A tryptophan sits on a strand of the target, with a pair of glutamates just before it in the chain and a proline just after. That target is a bacterial AMP-activated protein kinase glycogen-binding domain-containing protein, and the binder modelled against it is a nanobody of 116 residues. Every structure and outcome here is computed, and none has been measured in an experiment.

Target sequence: MSATAVKRKRVKFELNADEDNTVYVAGSFNDWNPKKNKLKFKDGIFATSVLLPRGRYEYKFVVNDTWCVDPDCEEWAPNEMGSLNSIKTVE

Starting nanobody: QLQLVESGGGLVQAGGSMRLSCAASGSVPIYIEGWHRQAPGKQRELVAAISSKGTYYDDSVKGRFTISRDNTKNTVYLQMNSLKVEDTAVYYCARGPDGFGISGYWGQGTQVTVSS

Predicted structure:
């Protein structure tokens, strides 16, 4: 173990969607893999946490294989596919 | 069933203004709404987008174009000021979950022609 290890923060991703959906988050932090970070439904909302160092990350939700911006996100960036990615900034 | 009806396009001289409207009938889950444009011989590009949380503008239109929404009329507007010849394109409104990729609903487009 290194005394100089990069600090990571627990970053929460939430999506308000019907319980019968299958929800993942994909982004620059997981090589845009739509099958790696599944959100779990609990207490009326889909959520998961990812440990991330400080930085700026682009992401989308994948709901039943449909890619979506985060509707609660205030910041977006264009992507090469002609759509928008949501921005999560970890401070 | 969601239908998008665009209006407001046409011919305008450089330096002029024009407002595009995109009225929708029907109801779907809409996370983001916006406008794209396609000039002759070019790929379609995102111009502006709006959600309940914010807006986006392409750098080429920032400060000149304004996107807005009237929820009571289920209509999205694009106010275009200080128009340039390079703004000439077919403008498409779009609504959908992913910023208008594969899953979006698209209008048929309206021609905007800016003459010198």
């Amino acid at each position: 173990m290194s005394a100089t290890a990069v600090k990571r923060k627990r970053v929460k991703f939430e999506l308000n969607a019907d319980e019968d959906n299958t929800v993942y988050v994909a982004g620059s932090f997981n090589d845009w893999n739509p099958k790696k970070n599944k959100l779990k439904f609990k207490d009326g909302i889909f959520a998961t946490s990812v440990l991330l160092p400080r930085g700026r990350y682009e992401y989308k939700f994948v709901v039943n294989d449909t890619w979506c911006v985060d509707p609660d996100c205030e910041e977006w960036a264009p992507n090469e596919m002609g759509s928008l990615n949501s921005i999560k900034t970890v401070e | 069933q969601l239908q998008l009806v665009e209006s407001g396009g046409g011919l305008v001289q450089a330096g002029g203004s024009m407002r595009l409207s995109c009225a929708a009938s029907g109801s779907v889950p809409i996370y983001i709404e916006g406008w794209h444009r396609q000039a002759p011989g070019k790929q379609r590009e995102l111009v502006a987008a709006i959600s309940s949380k914010g807006t986006y503008y392409d750098d080429s239109v920032k400060g000149r174009f304004t996107i807005s929404r009237d929820n009571t009329k289920n209509t999205v507007y694009l106010q275009m000021n200080s128009l340039k010849v390079e703004d000439t394109a077919v403008y498409y409104c779009a609504r959908g979950p992913d910023g208008f990729g594969i899953s979006g609903y698209w209008g048929q487009g309206t021609q905007v022609t800016v003459s010198s």

Residues are numbered sequentially along each chain, not by an antibody scheme. The tryptophan is target W76, and at the start it meets I32 from the nanobody's CDR1 and S51 and Y56 from CDR2. Nearby lie the acidic target residues D72 and E74, while CDR3 reaches target C68, V69 and S83. Each variant is built on the best design so far, the baseline, and compared with it.

The first variant combines I32E, K53R and G99F. Binder I32 rests against target V69 and W76, K53 lies along D72 and E74, and G99 grazes V69 and the G82 to L84 stretch. This variant looks like a worse binder than the baseline in the prediction. It has no reliable placement on the target, so new contacts are unknown, though a charge at the hydrophobic position 32 is a plausible culprit.

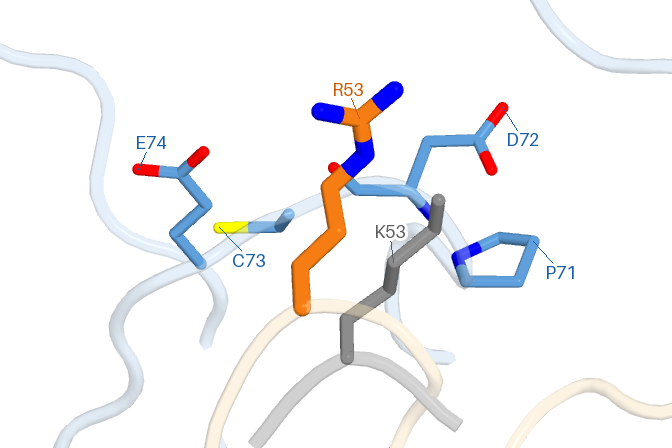
Binder K53R beside target P71, D72, C73 and E74, with the old side chain gray, the new one orange and target residues blue. Only one of the repeated predictions is pictured each time, with dashes for its possible hydrogen bonds; some don't hold up in repeat predictions, and the text doesn't count them.

Next comes Y31K alone, replacing a CDR1 tyrosine that leans on target C68 and P71. With Y31K, the nanobody is predicted to rank below the baseline. Its bound position is uncertain, but a flexible, charged lysine probably covers this nonpolar patch less well than a ring does.

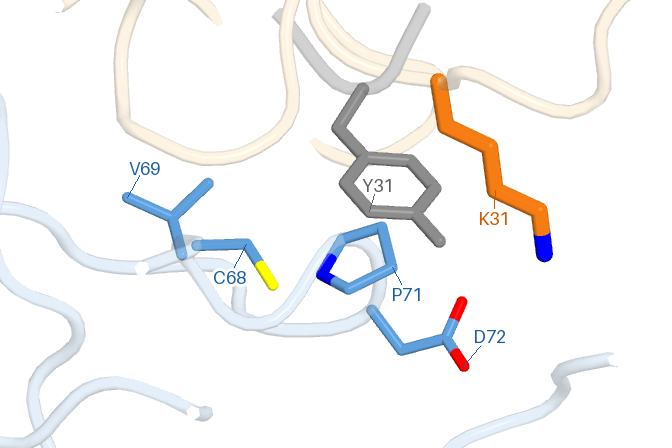
Binder Y31K with target C68, V69, P71 and D72.

Here I50L, K53H and P97Y are examined. In CDR2, I50 brushes target W76 and K53 meets D72 and E74; in CDR3, P97 sits against C68 and shares a backbone hydrogen bond with V69. Predicted binding is diminished. No trustworthy arrangement emerges, and the loss cannot be assigned to any one replacement.

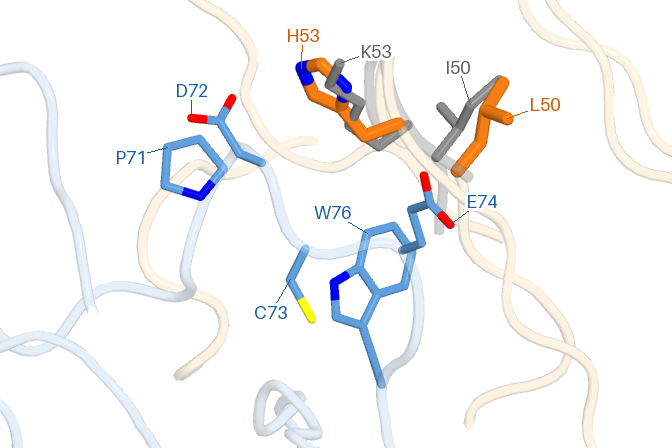
Binder K53H and I50L with target P71 through E74 and W76.

G54D puts an aspartate in place of a CDR2 glycine that just reaches target W76. The modelled variant looks like a worse binder than the baseline. There are no dependable contacts to inspect, but a carboxylate so near target E74 and E75 may be repelled by them.

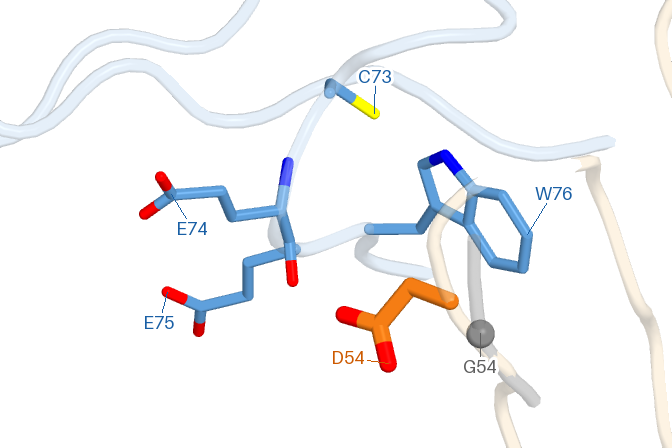
Binder G54D with target C73, E74, E75 and W76.

Still on the starting sequence, Y31K is paired with S52R and F100T. Binder Y31 covers target C68 and P71, S52 skims P71, and F100 in CDR3 has only glancing contact with G82 and S83. With these replacements, the nanobody is predicted to rank above the baseline, and all three are carried forward.

R52 forms a salt bridge with target D72, T100 settles against S83, and K31 keeps only a light touch on P71. Binder A49 also gains contact with target W76, and binder D98 with S83. Since Y31K alone was unfavorable, the gain likely comes from S52R, F100T or both. Arginine can reach an acid that serine cannot, and threonine may fit beside the small, polar S83 more easily than phenylalanine.

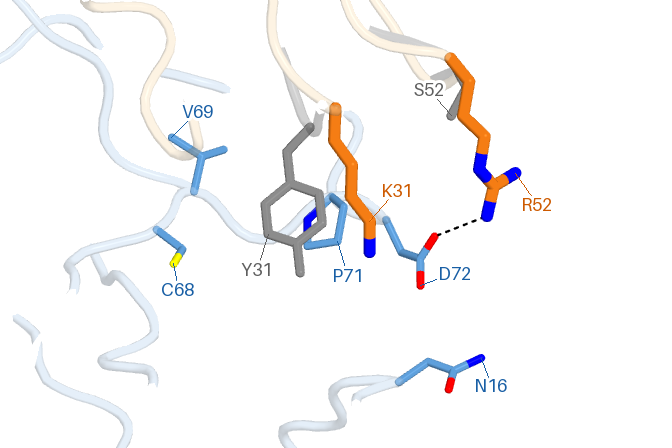
Binder Y31K and S52R with target C68, V69, P71 and D72.

P97L changes the CDR3 proline, which now contacts target T66 and C68 and keeps its backbone bond to V69. Computed binding is reduced by this replacement, and the complex is poorly defined. Proline restricts the backbone, so it may help hold the loop in the shape that pairs with V69.

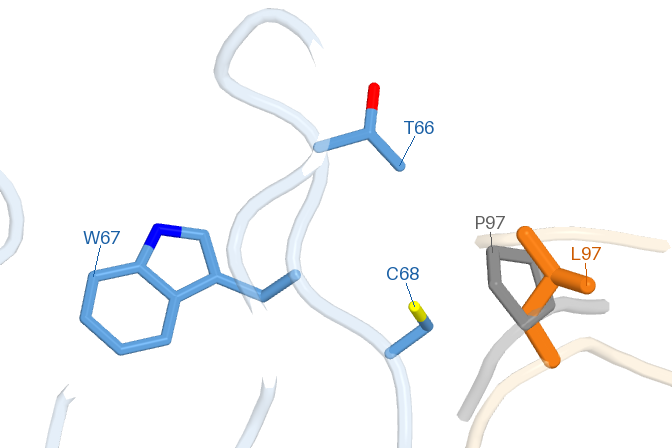
Binder P97L with target T66, W67 and C68.

Another variant brings together A49M, I50Y and P97M. Binder A49 presses on target W76, I50 lightly touches it, and P97 meets T66, C68 and V69. In the prediction this looks like a far worse binder than the baseline, with no convincing docked position. Larger side chains may crowd W76 while CDR3 loses its proline, but those effects cannot be separated.

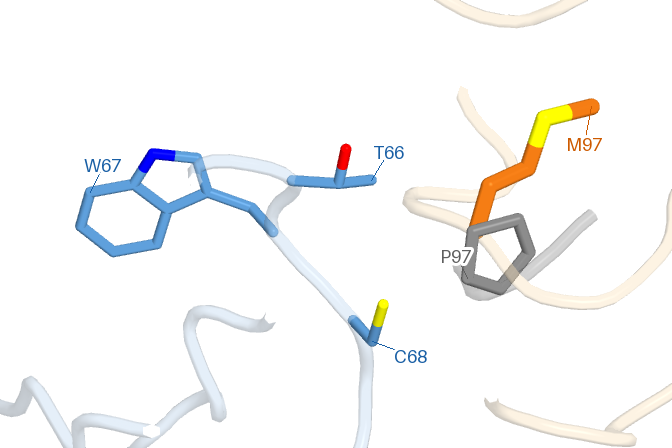
Binder P97M with target T66, W67 and C68.

G54A adds a methyl group to the glycine at the fringe of target W76. With G54A, the nanobody is expected to rank far above the baseline, and this variant becomes the new baseline. A54 nestles against target E74 and W76, and over in CDR3 the backbone of D98 gains a hydrogen bond to S83. The replacement stands alone, so the credit is its own. The methyl probably fills a small gap without the charge that aspartate brought, and it may also steady the loop.

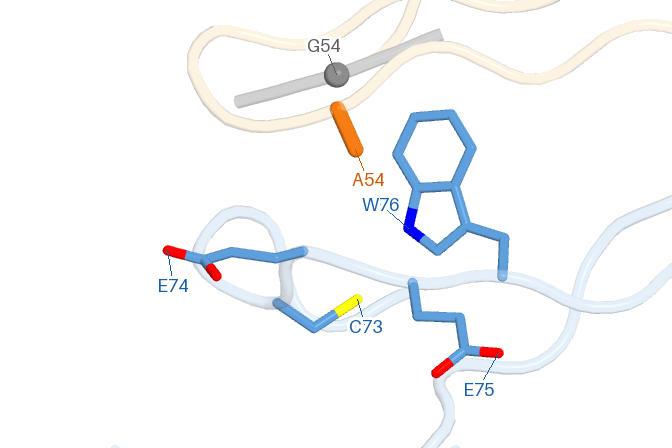
Binder G54A with target C73, E74, E75 and W76.

Now K53R, P97L and I102P are examined together. Binder K53 lies against target D72, P97 holds C68 and V69, and I102 in CDR3 has no lasting target contact. Predicted binding is diminished. R53 makes a salt bridge with target E74 and a hydrogen bond to the backbone of D72, but L97 loses the bond to V69. Binder D98 shifts to C68 and V69, and both D98 and T100 lose contacts with S83. The rearranged CDR3 seems to cost more than the salt bridge returns.

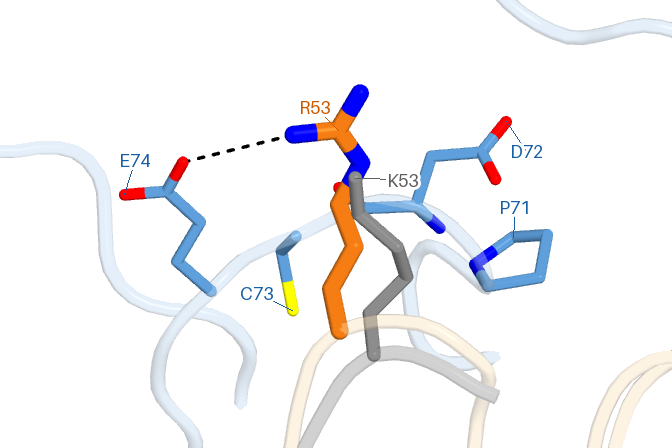
Binder K53R with target P71, D72, C73 and E74.

P97L and I102P appear again, this time with G99F. Of the old residues, only P97 engages the target steadily, at C68 and V69. The modelled variant looks like neither a better nor a worse binder than the baseline, which stays in place. Here L97 keeps the backbone bond to V69 and contacts C68 and P71, while F99 lies on V69 and L84. Binder D98 trades contacts at target S83 for T66, and T100 gains a hydrogen bond to S83. The new ring may offset the loss of proline, though no variant tests G99F alone.

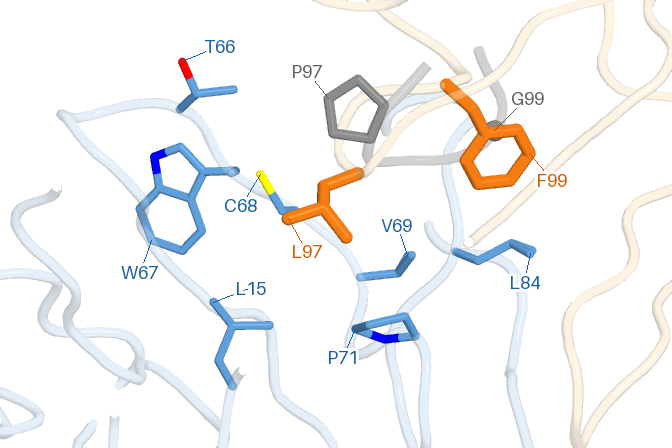
Binder P97L and G99F with target residues including C68, V69, P71 and L84.

D98F replaces a CDR3 aspartate that sits against target S83 and hydrogen bonds to it through both backbone and side chain. With D98F, the nanobody is predicted to rank far below the baseline. F98 contacts target C68 instead, binder P97 loses its hold on C68 and V69, and T100 comes away from S83. A phenyl ring cannot reproduce the aspartate's side-chain hydrogen bond, and the wider disruption suggests that D98 helps position the whole loop.

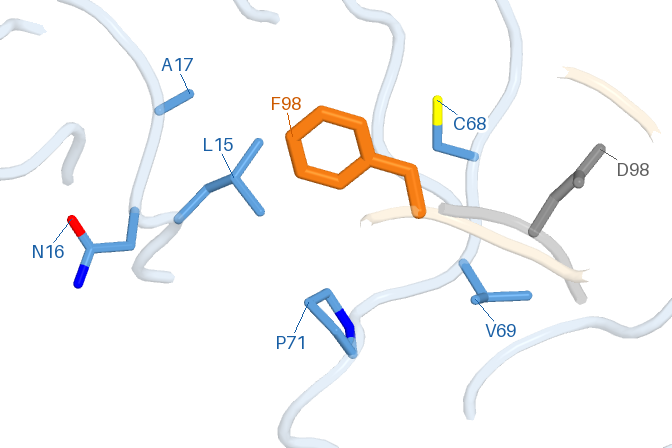
Binder D98F, with the old binder laid onto the new pose, near target residues including C68, V69 and P71.

The next replacements are A54L, T100N and S103E. Binder A54 fits against target E74 and W76, T100 meets S83, and S103 in CDR3 grazes T66. Computed binding is greatly diminished. Yet L54 spreads across target C73 through W76, E103 hydrogen bonds to T66, and binder K53 and T55 gain hydrogen bonds to D72 and W76. Against that, N100 only skims G82 and S83, and D98 loses its backbone bond to S83. The looser grip there may matter, but the contacts do not explain so large a drop.

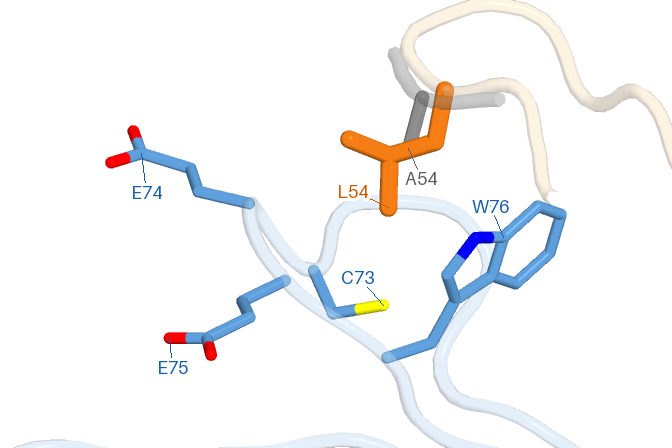
Binder A54L with target C73, E74, E75 and W76.

K53R and P97L are then combined with G104D. Binder K53 touches target D72, P97 pairs with C68 and V69, and G104 in CDR3 has no regular partner. This variant looks like a far worse binder than the baseline in the prediction. R53 again bridges to target E74 and bonds to the backbone of D72, while L97 loses the V69 bond and D98 loses contacts with S83. Once more, a loosened CDR3 may outweigh a new salt bridge. D104 makes no steady contact, so its part is unclear.

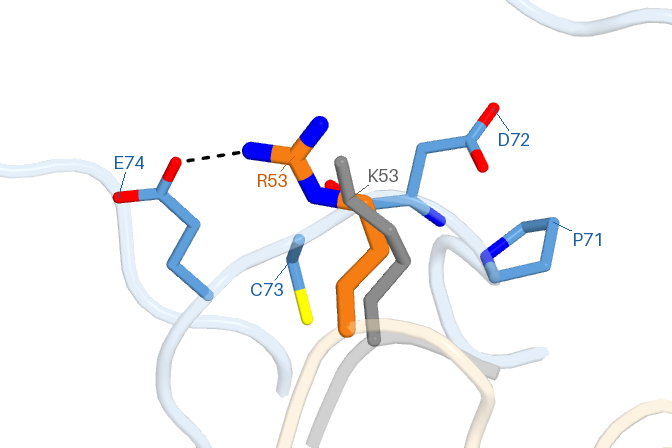
Binder K53R alongside target P71 through E74.

K53Y, A54G and S103G alter residues that respectively meet target D72, sit against E74 and W76, and brush T66. With these replacements, the nanobody is expected to rank far below the baseline, and it cannot be placed with any certainty. Undoing G54A is an obvious suspect, although the lost positive charge and the extra CDR3 glycine could also contribute.

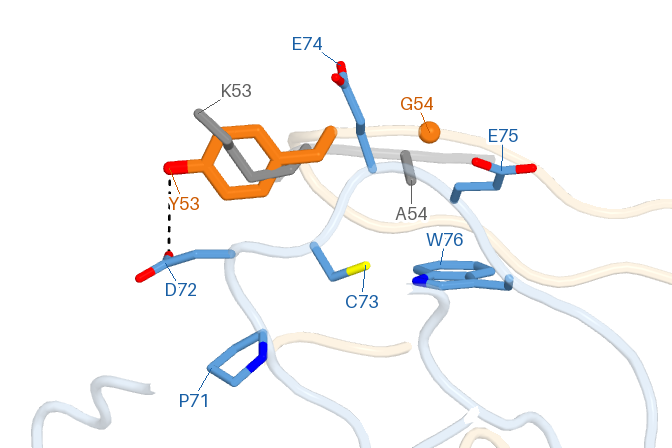
Binder K53Y and A54G with target P71 through W76.

Here I32F, A49I and S51V are examined. Binder I32 now rests on target P71, while A49 and S51 both lie against W76. Predicted binding falls sharply, and no reliable complex is found. Every one of these replacements adds bulk, so overcrowding is a reasonable guess.

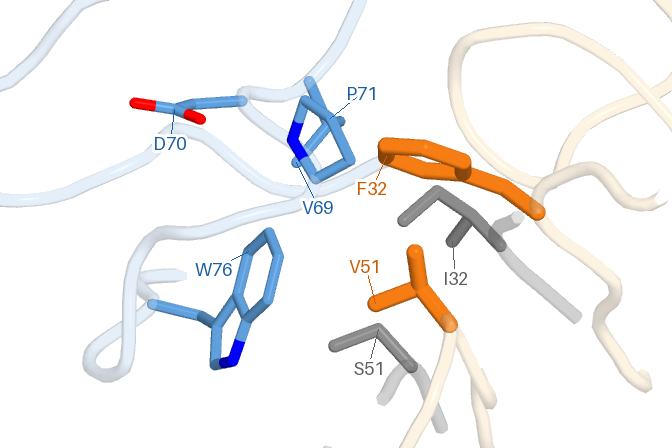
Binder I32F and S51V with target V69, D70, P71 and W76.

K31V, Y56I and P97Y make a replacement in each CDR. Binder K31 contacts target P71, Y56 spans W76, P78 and L84, and P97 meets C68 and V69. The modelled variant looks like a far worse binder than the baseline. V31 hardly reaches P71, and I56 keeps W76 and L84 but exchanges P78 for A77. Y97 preserves the proline's contacts. Losing the broad ring at 56 or the rigidity at 97 may be responsible, but these modest contact changes leave the size of the fall unexplained.

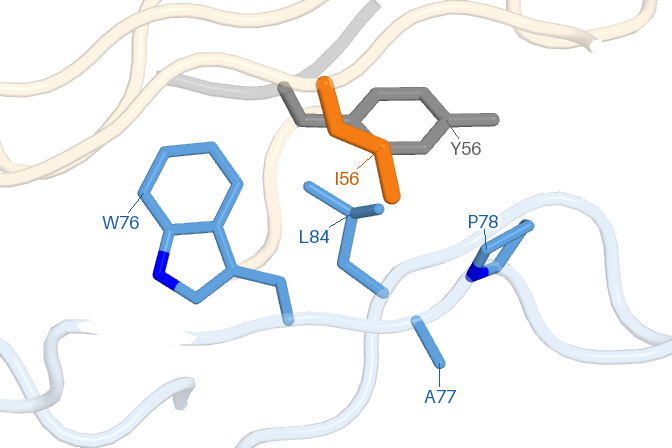
Binder Y56I with target W76, A77, P78 and L84.

The best design overall therefore carries Y31K, S52R, G54A and F100T. It is predicted to bind far better than the starting nanobody, with moderate confidence in the modelled interface.

Final nanobody: QLQLVESGGGLVQAGGSMRLSCAASGSVPIKIEGWHRQAPGKQRELVAAISRKATYYDDSVKGRFTISRDNTKNTVYLQMNSLKVEDTAVYYCARGPDGTGISGYWGQGTQVTVSS

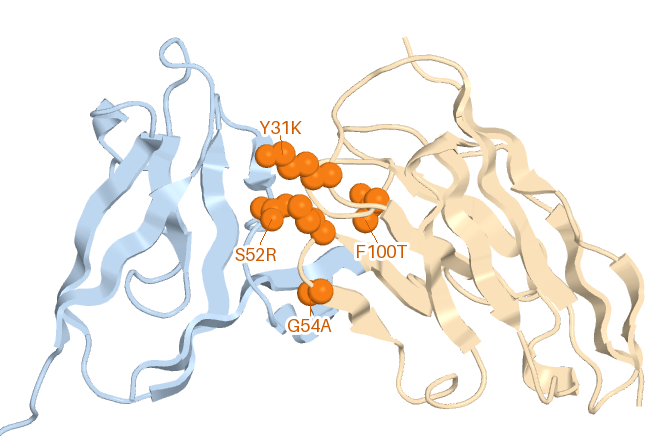
The whole final complex, with the target pale blue, the binder pale orange and the side chains that differ from the start as orange spheres.

The predictions favor a binder that surrounds target W76 with small side chains at 49, 51 and 54, while Y56 extends across P78 and L84 and framework L46 also meets L84. Alanine at 54 has the clearest support: it beats glycine on its own, whereas aspartate does worse than glycine, and leucine appears only in a much poorer combination. Toward the acidic target D72, the favored design presents positive residues, R52 and K53. Binder K31 and I32 cover target P71, though the lysine seems tolerated rather than helpful.

In CDR3, the predictions favor proline at 97 for backbone pairing with target V69, and short polar residues, D98 and T100, against target S83. They argue against an acid at 54, a phenylalanine at 98 and the loss of P97 without compensation. Less directly, they also disfavor extra bulk around W76 and a charge at 32. New salt bridges and hydrogen bonds elsewhere do not rescue the variants in which CDR3 slips from V69 or S83.